# Shaping a minibinder against a Rhizobiaceae sigma factor

The target is an RNA polymerase sigma factor from Rhizobiaceae, and the sequence used may cover only part of the protein.

Target sequence: MPAIISEARQPSSRVEEQVVDLIPALRAFARTFTSSSFEADDLVQETLLRALRSIDQFAPGTSLKSWLFTIMRNVFRTQYKLRKRESPGAMDSAELSIPAAPAQEWSVLNGELRHALELLTPEHREVLVLVAGFGMSYKEAADICDCAIGTIKSRLNRAREELVTQMHGNPLN

Starting design: MSDDFEILYEEFEEIFDELSREFGENNEEIREMIREGRRRYRRMRDRGASPESIMVFVIYFNIKVDVKHAQQ

Computed backbone of the complex, before any changes:
Amino acid sequence: MPAIISEARQPSSRVEEQVVDLIPALRAFARTFTSSSFEADDLVQETLLRALRSIDQFAPGTSLKSWLFTIMRNVFRTQYKLRKRESPGAMDSAELSIPAAPAQEWSVLNGELRHALELLTPEHREVLVLVAGFGMSYKEAADICDCAIGTIKSRLNRAREELVTQMHGNPLN
Amino acid sequence: MSDDFEILYEEFEEIFDELSREFGENNEEIREMIREGRRRYRRMRDRGASPESIMVFVIYFNIKVDVKHAQQ
């Protein structure tokens, strides 16, 4: 019975590798919560640590991205709000963007679009980013935000209206 | 450095594909609008726009398609 050693392994995607592949999406979602690239990177790092420690709780066959975004939102609510309350003006956003030289036709429009997003309430911005930016269903967004689907629909409608108002009624033409 | 964002860029492409399926099937004006938006996204990406700037554009474009569809 000593020949139990078998080479019957197949390489397969592990959930941990899939988590790493989603880091850019996590970084993009983190910018919903903070304008500082350092704070966004900290949030991504903490999200990854918690995700990997809790990987056994991820239900295979469900959306890994939604699960990770839920973790990130919960990390933000626990840790970032505490820092903001203690030191609301201490963080400098001067390193927020290291600009590549984008086409000029988009630099002005992007500035207006970004400003309009920052004027939304966090709840409206969050839903807009999840649904319009990441293509999430209303149910996925509701699960991530821990609210009713109807709340997602009303927040999304209000976010769209506010964005159009901030852009003077014609930002996308 | 540019490879760091490949998954995110694939997700942006999927958003344009979904917009086409959902809103463009029987509407040539919206289908052309989506093609124009995708071209703009790709120019931003290829010219090195930050992923944040591209996400902002994708969000606004998604809304633009929604509004245009609702007007019809």

The starting design is a 72-residue minibinder with three helices, and it has no well-defined position on the target. All structures and binding effects here are computed, and none is measured by experiment. Each step makes one or more substitutions in the best binder so far, called the reference, and is compared with it.

## Glu52 to Gln

The binder's Glu52, in helix 3, becomes Gln. With the starting design unplaced, the glutamate has no partners that can be named. The substitution is predicted to reduce affinity for the target. The variant is also unplaced, so contacts cannot explain the loss, and the starting design remains the reference.

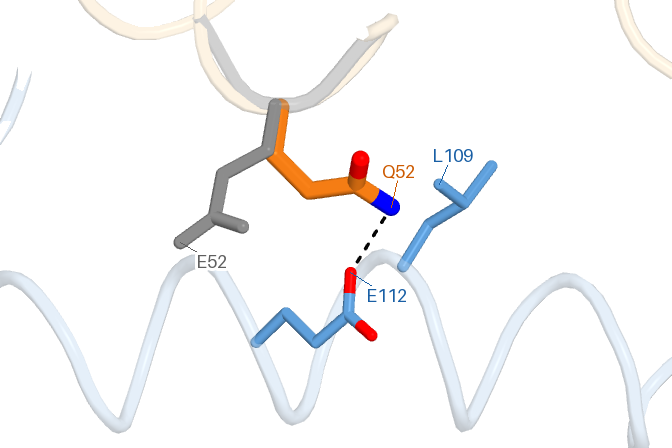
Glu52 to Gln near the target's Leu109 and Glu112, with the old binder overlaid on the new pose, the old side chain gray, the new one orange and target residues blue. Each close-up shows one of several predicted models, with close polar atoms joined by dashes; the description keeps to bonds found in a majority of the models.

## Asp4 to Ala

Asp4, early in the binder's helix 1 and likewise without assignable contacts, becomes Ala. This binder is predicted to bind far more strongly and becomes the reference. It now has a defined position, with Ala4 against the target's Pro24. A methyl group probably suits the nonpolar proline ring better than a carboxylate, which is costly to strip of water.

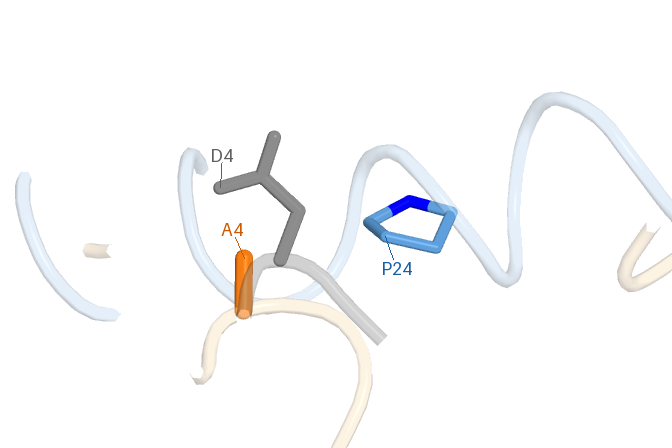
Asp4 to Ala beside the target's Pro24, with the old binder overlaid on the new pose.

## Ile63 to Phe

Ile63 in helix 3, which rests on the target's Leu128 and Leu163, becomes Phe. The predicted outcome is a loss of binding, and Ile stays. Phe63 meets the target's Val164 in place of the two leucines, while the binder's Val56 gains contact with the target's Trp106. The ring may be too bulky for the space the isoleucine fills.

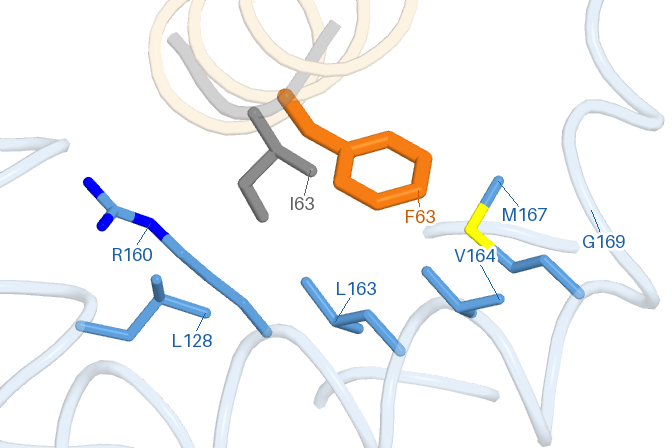
Ile63 to Phe among the target's Leu128, Arg160, Leu163 and Val164.

## Ile7 to Lys

Ile7 in helix 1, lying against the target's Asp21, becomes Lys. The substitution enhances predicted affinity and is carried forward. Lys7 only grazes Asp21 and forms no salt bridge. A positive, well-hydrated side chain may simply be a better neighbour for an acid than a hydrophobic one is.

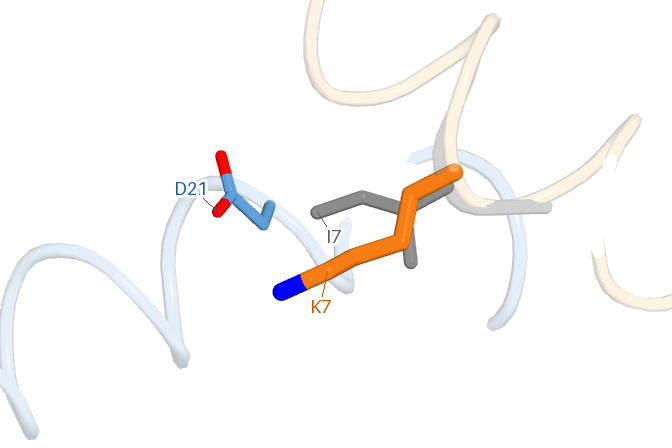
Ile7 to Lys next to the target's Asp21.

## Glu11 to Tyr and Tyr60 to Leu

Glu11 in helix 1 becomes Tyr, and Tyr60 in helix 3 becomes Leu. The glutamate forms a salt bridge with the target's Lys65, and the tyrosine lies on the target's Leu109 and Leu113. This binder is expected to bind far more weakly, and neither change is kept. The model can no longer place it reliably. Losing the charge pair, losing the broad aromatic surface, or both could be responsible.

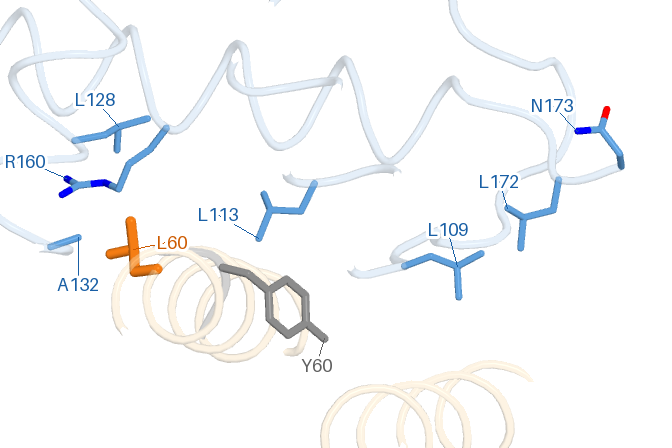
Tyr60 to Leu, with target residues including Leu109, Leu113 and Leu172.

## Arg40 to Leu and Glu52 to Ile

Arg40 in helix 2, which just brushes the target's Leu109, becomes Leu, and Glu52 becomes Ile. In the reference, Glu52 touches the target's Ala28 and Arg31 and forms a salt bridge with its Arg114. The computed outcome is a large loss of binding, so the reference stands. No clear binding mode survives. Isoleucine offers the arginines neither a polar group nor a flat ring, a plausible cause, although the change at position 40 may contribute.

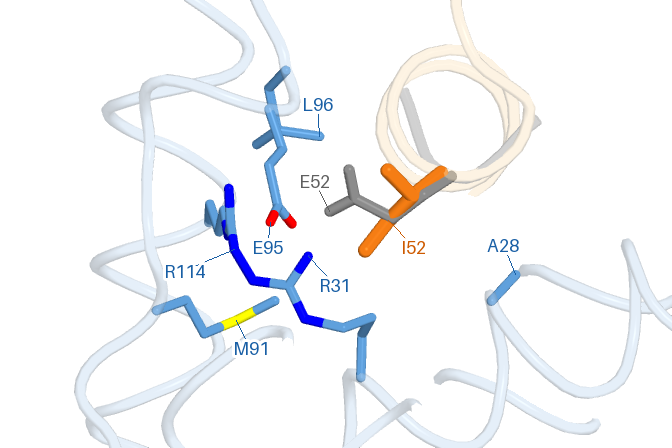
Glu52 to Ile, with target residues including Ala28, Arg31 and Arg114.

## Lys7 to Tyr and Lys64 to Met

Lys7 becomes Tyr, and Lys64 in helix 3 becomes Met. The lysines make only glancing contact with the target, at Asp21 and Asn173 respectively. The substitutions are predicted to reduce affinity sharply and are discarded. Tyr7 rests on the target's Leu22, Met64 skims its Gly169, Asn170 and Leu172, and the binder's Met55 loses contact with the target's Val129. Removing two positive charges may matter, but these modest contact changes do not account for so large a loss.

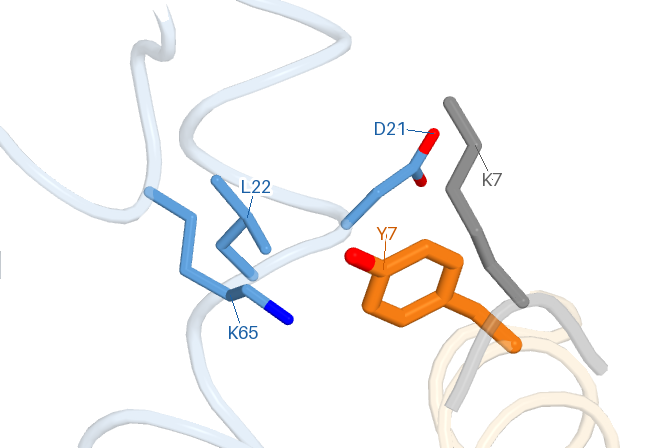
Lys7 to Tyr near the target's Asp21, Leu22 and Lys65.

## Ser53 to Ala and Ile63 to Val

In helix 3, Ser53 becomes Ala and Ile63 becomes Val. Ser53 hydrogen-bonds to the target's Arg114 and, through its own backbone, to the target's Asn110, while Ile63 still sits on the target's Leu128 and Leu163. This binder is predicted to bind more strongly and becomes the reference.

Ala53 keeps only the backbone bond. Val63 fits against the target's Arg160 and Leu163, and the binder's Asn62 gains a hydrogen bond to the backbone of the target's Ala132. A smaller residue at 63 may let the helix settle closer, consistent with the result for Phe, but alanine also favors helix formation, and the two effects cannot be separated.

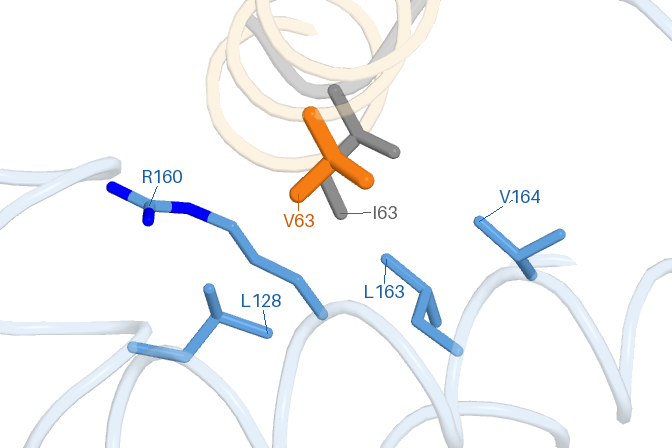
Ile63 to Val among the target's Leu128, Arg160, Leu163 and Val164.

## Phe57 to His and Ile59 to Asp

Also in helix 3, Phe57 becomes His and Ile59 becomes Asp. Phe57 contacts the target's Leu172, and Ile59 occupies a patch formed by the target's Leu117, Leu128, Val129, Ala132 and Gly133. The predicted outcome is a severe loss of binding, and both are dropped. The binder's position becomes uncertain. Both changes bring polar groups to nonpolar surfaces, and burying an unpaired carboxylate is likely to be especially costly, though neither is tested alone.

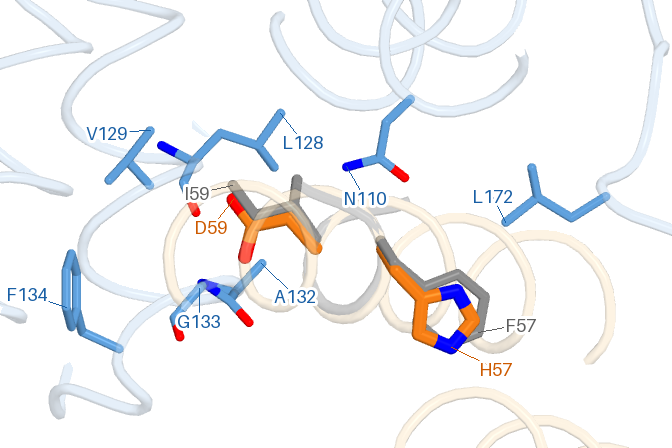
Ile59 to Asp and Phe57 to His, overlaid on the earlier pose, with target residues including Leu128, Val129, Ala132 and Leu172.

## Ile59 to Tyr

Ile59, in that same patch, now becomes Tyr with no other change. The substitution greatly reduces predicted affinity, and the reference is unchanged. Again no dependable pose emerges. The patch probably lacks room for a large ring and its hydroxyl.

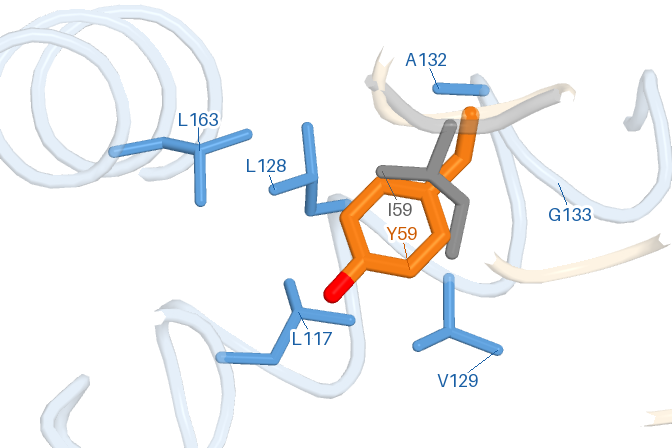
Ile59 to Tyr, overlaid on the earlier pose, with target residues including Leu117, Leu128, Val129 and Ala132.

## Glu52 to Tyr and Ile59 to Ala

Glu52, which now forms salt bridges with both Arg31 and Arg114 of the target, becomes Tyr. Ile59, still in the patch around the target's Val129, becomes Ala. This binder is expected to bind more strongly, and both substitutions are carried forward.

Tyr52 lies against the target's Ala28, Arg31 and Arg114, while Ala59 touches only its Ala132. The binder's Met55 and Val56 lose their contacts with the target's Ala28 and Asn110, respectively. An aromatic face can pair well with arginine, and alanine may relieve a tight fit. Which matters more is unresolved, but the pair shows that the salt bridges at 52 can be replaced.

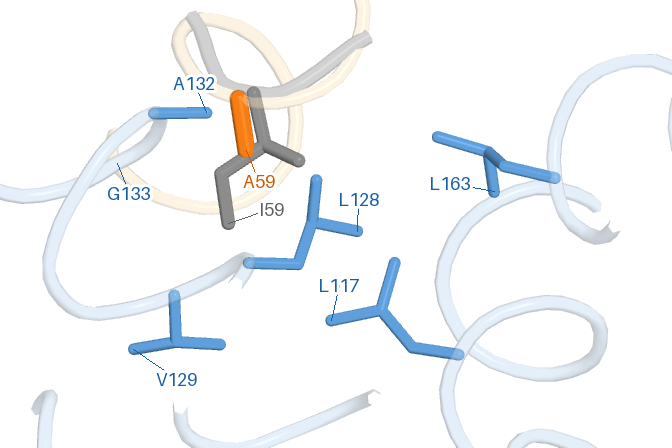
Ile59 to Ala, with target residues including Leu117, Leu128, Val129 and Ala132.

## Glu18 to Arg, Lys64 to Arg and Asp66 to His

Glu18 in helix 1 and Lys64 both become Arg, and Asp66 in helix 3 becomes His. Glu18 has no lasting contact, Lys64 grazes the target's Asn173, and Asp66 forms a salt bridge with the target's Arg160. The computed outcome is a gain in binding, and this variant becomes the reference.

Arg18 reaches the target's Gly135 and hydrogen-bonds to its backbone. His66 lies against Arg160 and hydrogen-bonds to it, Arg64 has no steady partner, and the binder's Val63 adds contact with the target's Leu128. The new interactions at 18 and 66 are plausible contributors, but the gain belongs to the three changes together.

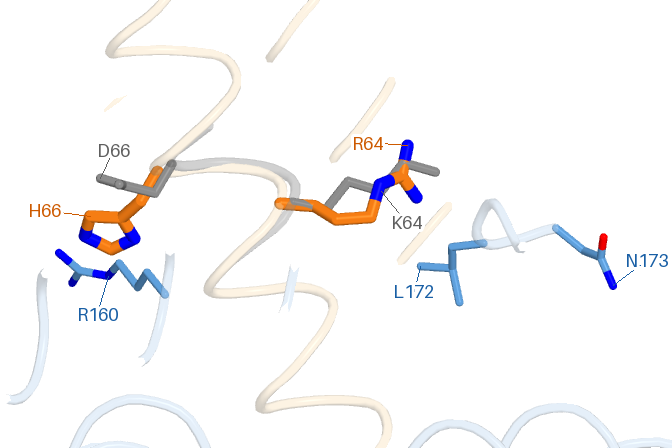
Asp66 to His and Lys64 to Arg near the target's Arg160, Leu172 and Asn173.

## Val56 to Glu

Val56 in helix 3, seated on the target's Leu113 and Leu117, becomes Glu. The substitution is predicted to reduce affinity greatly and is not kept. The binder loses its defined position, probably because a charged group cannot sit comfortably against two leucines.

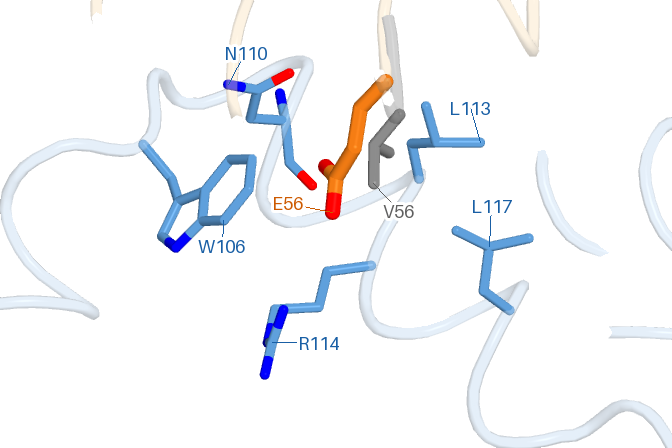
Val56 to Glu, with target residues including Leu113, Arg114 and Leu117.

## Arg39 to Ala

Arg39 in helix 2, which makes no persistent contact with the target, becomes Ala. This binder is predicted to bind about as strongly as the reference, which stays in place. Ala39 finds no partner either, as expected for a position outside the interface.

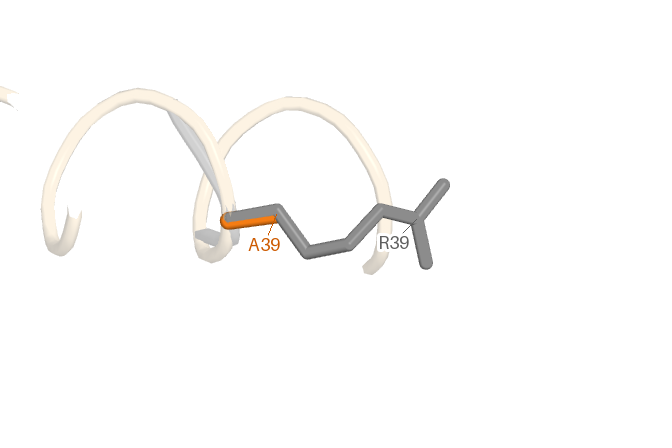
Arg39 to Ala, with no target residue close enough to be drawn.

## Tyr52 to Asp

Tyr52 becomes Asp. In the reference its ring spans the target's Ala28, Arg31, Thr32 and Arg114, and it also hydrogen-bonds to Arg114. The predicted outcome is a large loss of binding, so Tyr stays. The binder adopts a different pose, with Asp52 touching the target's Pro24 and Arg27 and forming a salt bridge with its Arg31. Aspartate seems too short to engage Arg31 and Arg114 together, as both Glu and Tyr can.

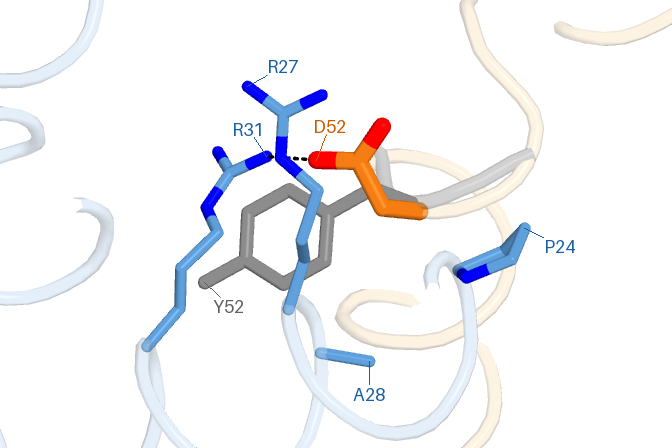
Tyr52 to Asp near the target's Pro24, Arg27, Ala28 and Arg31, with the old binder overlaid on the new pose.

## Tyr52 to Asp and Val56 to Glu

Tyr52 becomes Asp and Val56 becomes Glu in the same binder. They start from their contacts with the target's Arg31 and Arg114 site and its Leu113 and Leu117, respectively. The substitutions sharply reduce predicted affinity, as each does alone, and the reference stands.

The pose shifts so that Glu56 forms salt bridges with Arg31 and Arg114, while Asp52 moves to the target's Pro24 and Arg27. The binder's Met55 gains the target's Ala25 and Ala28, and its Ala59 gains Gly133. In helix 1, however, Leu8 leaves the target's Ala25, and Ile15 leaves its Phe134 and Gly135. The new charge pairs apparently cannot repay the lost nonpolar packing.

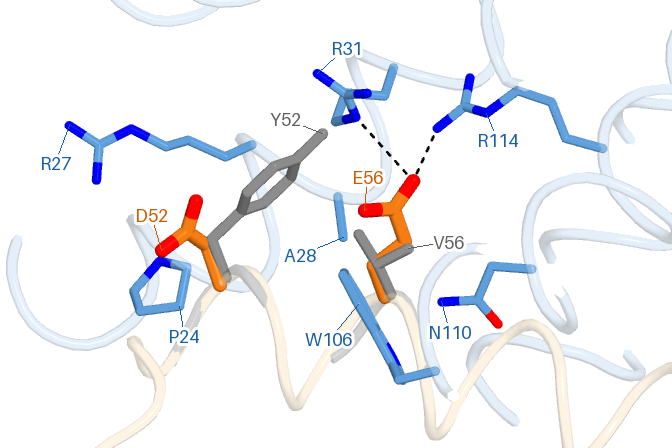
Tyr52 to Asp and Val56 to Glu, with the old binder overlaid on the new pose and target residues including Pro24, Arg27, Arg31 and Arg114.

## The resulting design

The best design carries Asp4 to Ala, Ile7 to Lys, Glu18 to Arg, Glu52 to Tyr, Ser53 to Ala, Ile59 to Ala, Ile63 to Val, Lys64 to Arg and Asp66 to His. It is predicted to bind far more strongly than the starting design, through a confidently modelled interface.

Final design: MSDAFEKLYEEFEEIFDRLSREFGENNEEIREMIREGRRRYRRMRDRGASPYAIMVFVAYFNVRVHVKHAQQ

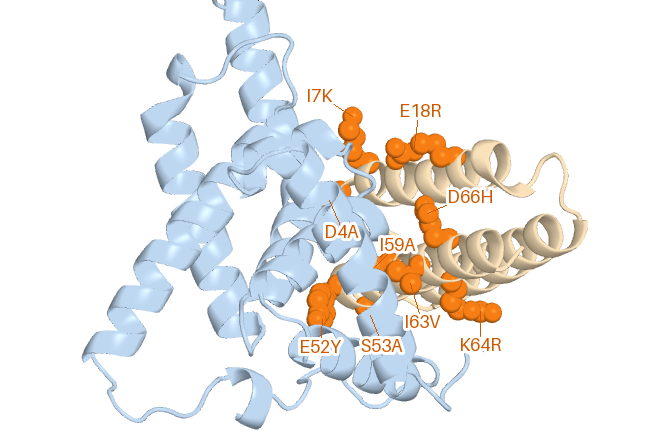
The whole final complex, with the target pale blue, the binder pale orange and side chains that differ from the start as orange spheres.

## What this target asks of a binder

The predictions favor a largely nonpolar helix 3 as the centre of the interface. The binder's Met55, Val56, Phe57, Tyr60 and Phe61 cover a target surface that includes Leu113, Leu117, Val129, Phe134, Leu163, Met167 and Leu172. Positions 59 and 63 do best in designs with small nonpolar residues, Ala and Val. At either end of this face lie target arginines, met by polar rings: Tyr52 at Arg31 and Arg114, and His66 at Arg160. The binder's Ala53 and Asn62 add hydrogen bonds to the target's Asn110 and Ala132.

The other helices support this centre. In helix 1, the predictions favor Ala over Asp at 4 and Lys over Ile at 7. The modelled interface also uses the binder's Phe5 and Leu8 at the target's Pro24, Glu11 at Lys65, and Ile15 and Arg18 at Gly135. From helix 2, the binder's Arg43 and Arg47 pair with the target's Glu105, and Met44 rests on its Trp106, though these positions are untested.

The predictions disfavor large rings at 59 and 63, acids on the nonpolar face, most clearly at 56, and a short acid at 52. They also caution against new salt bridges that come at the price of displacing the binder from its hydrophobic contacts.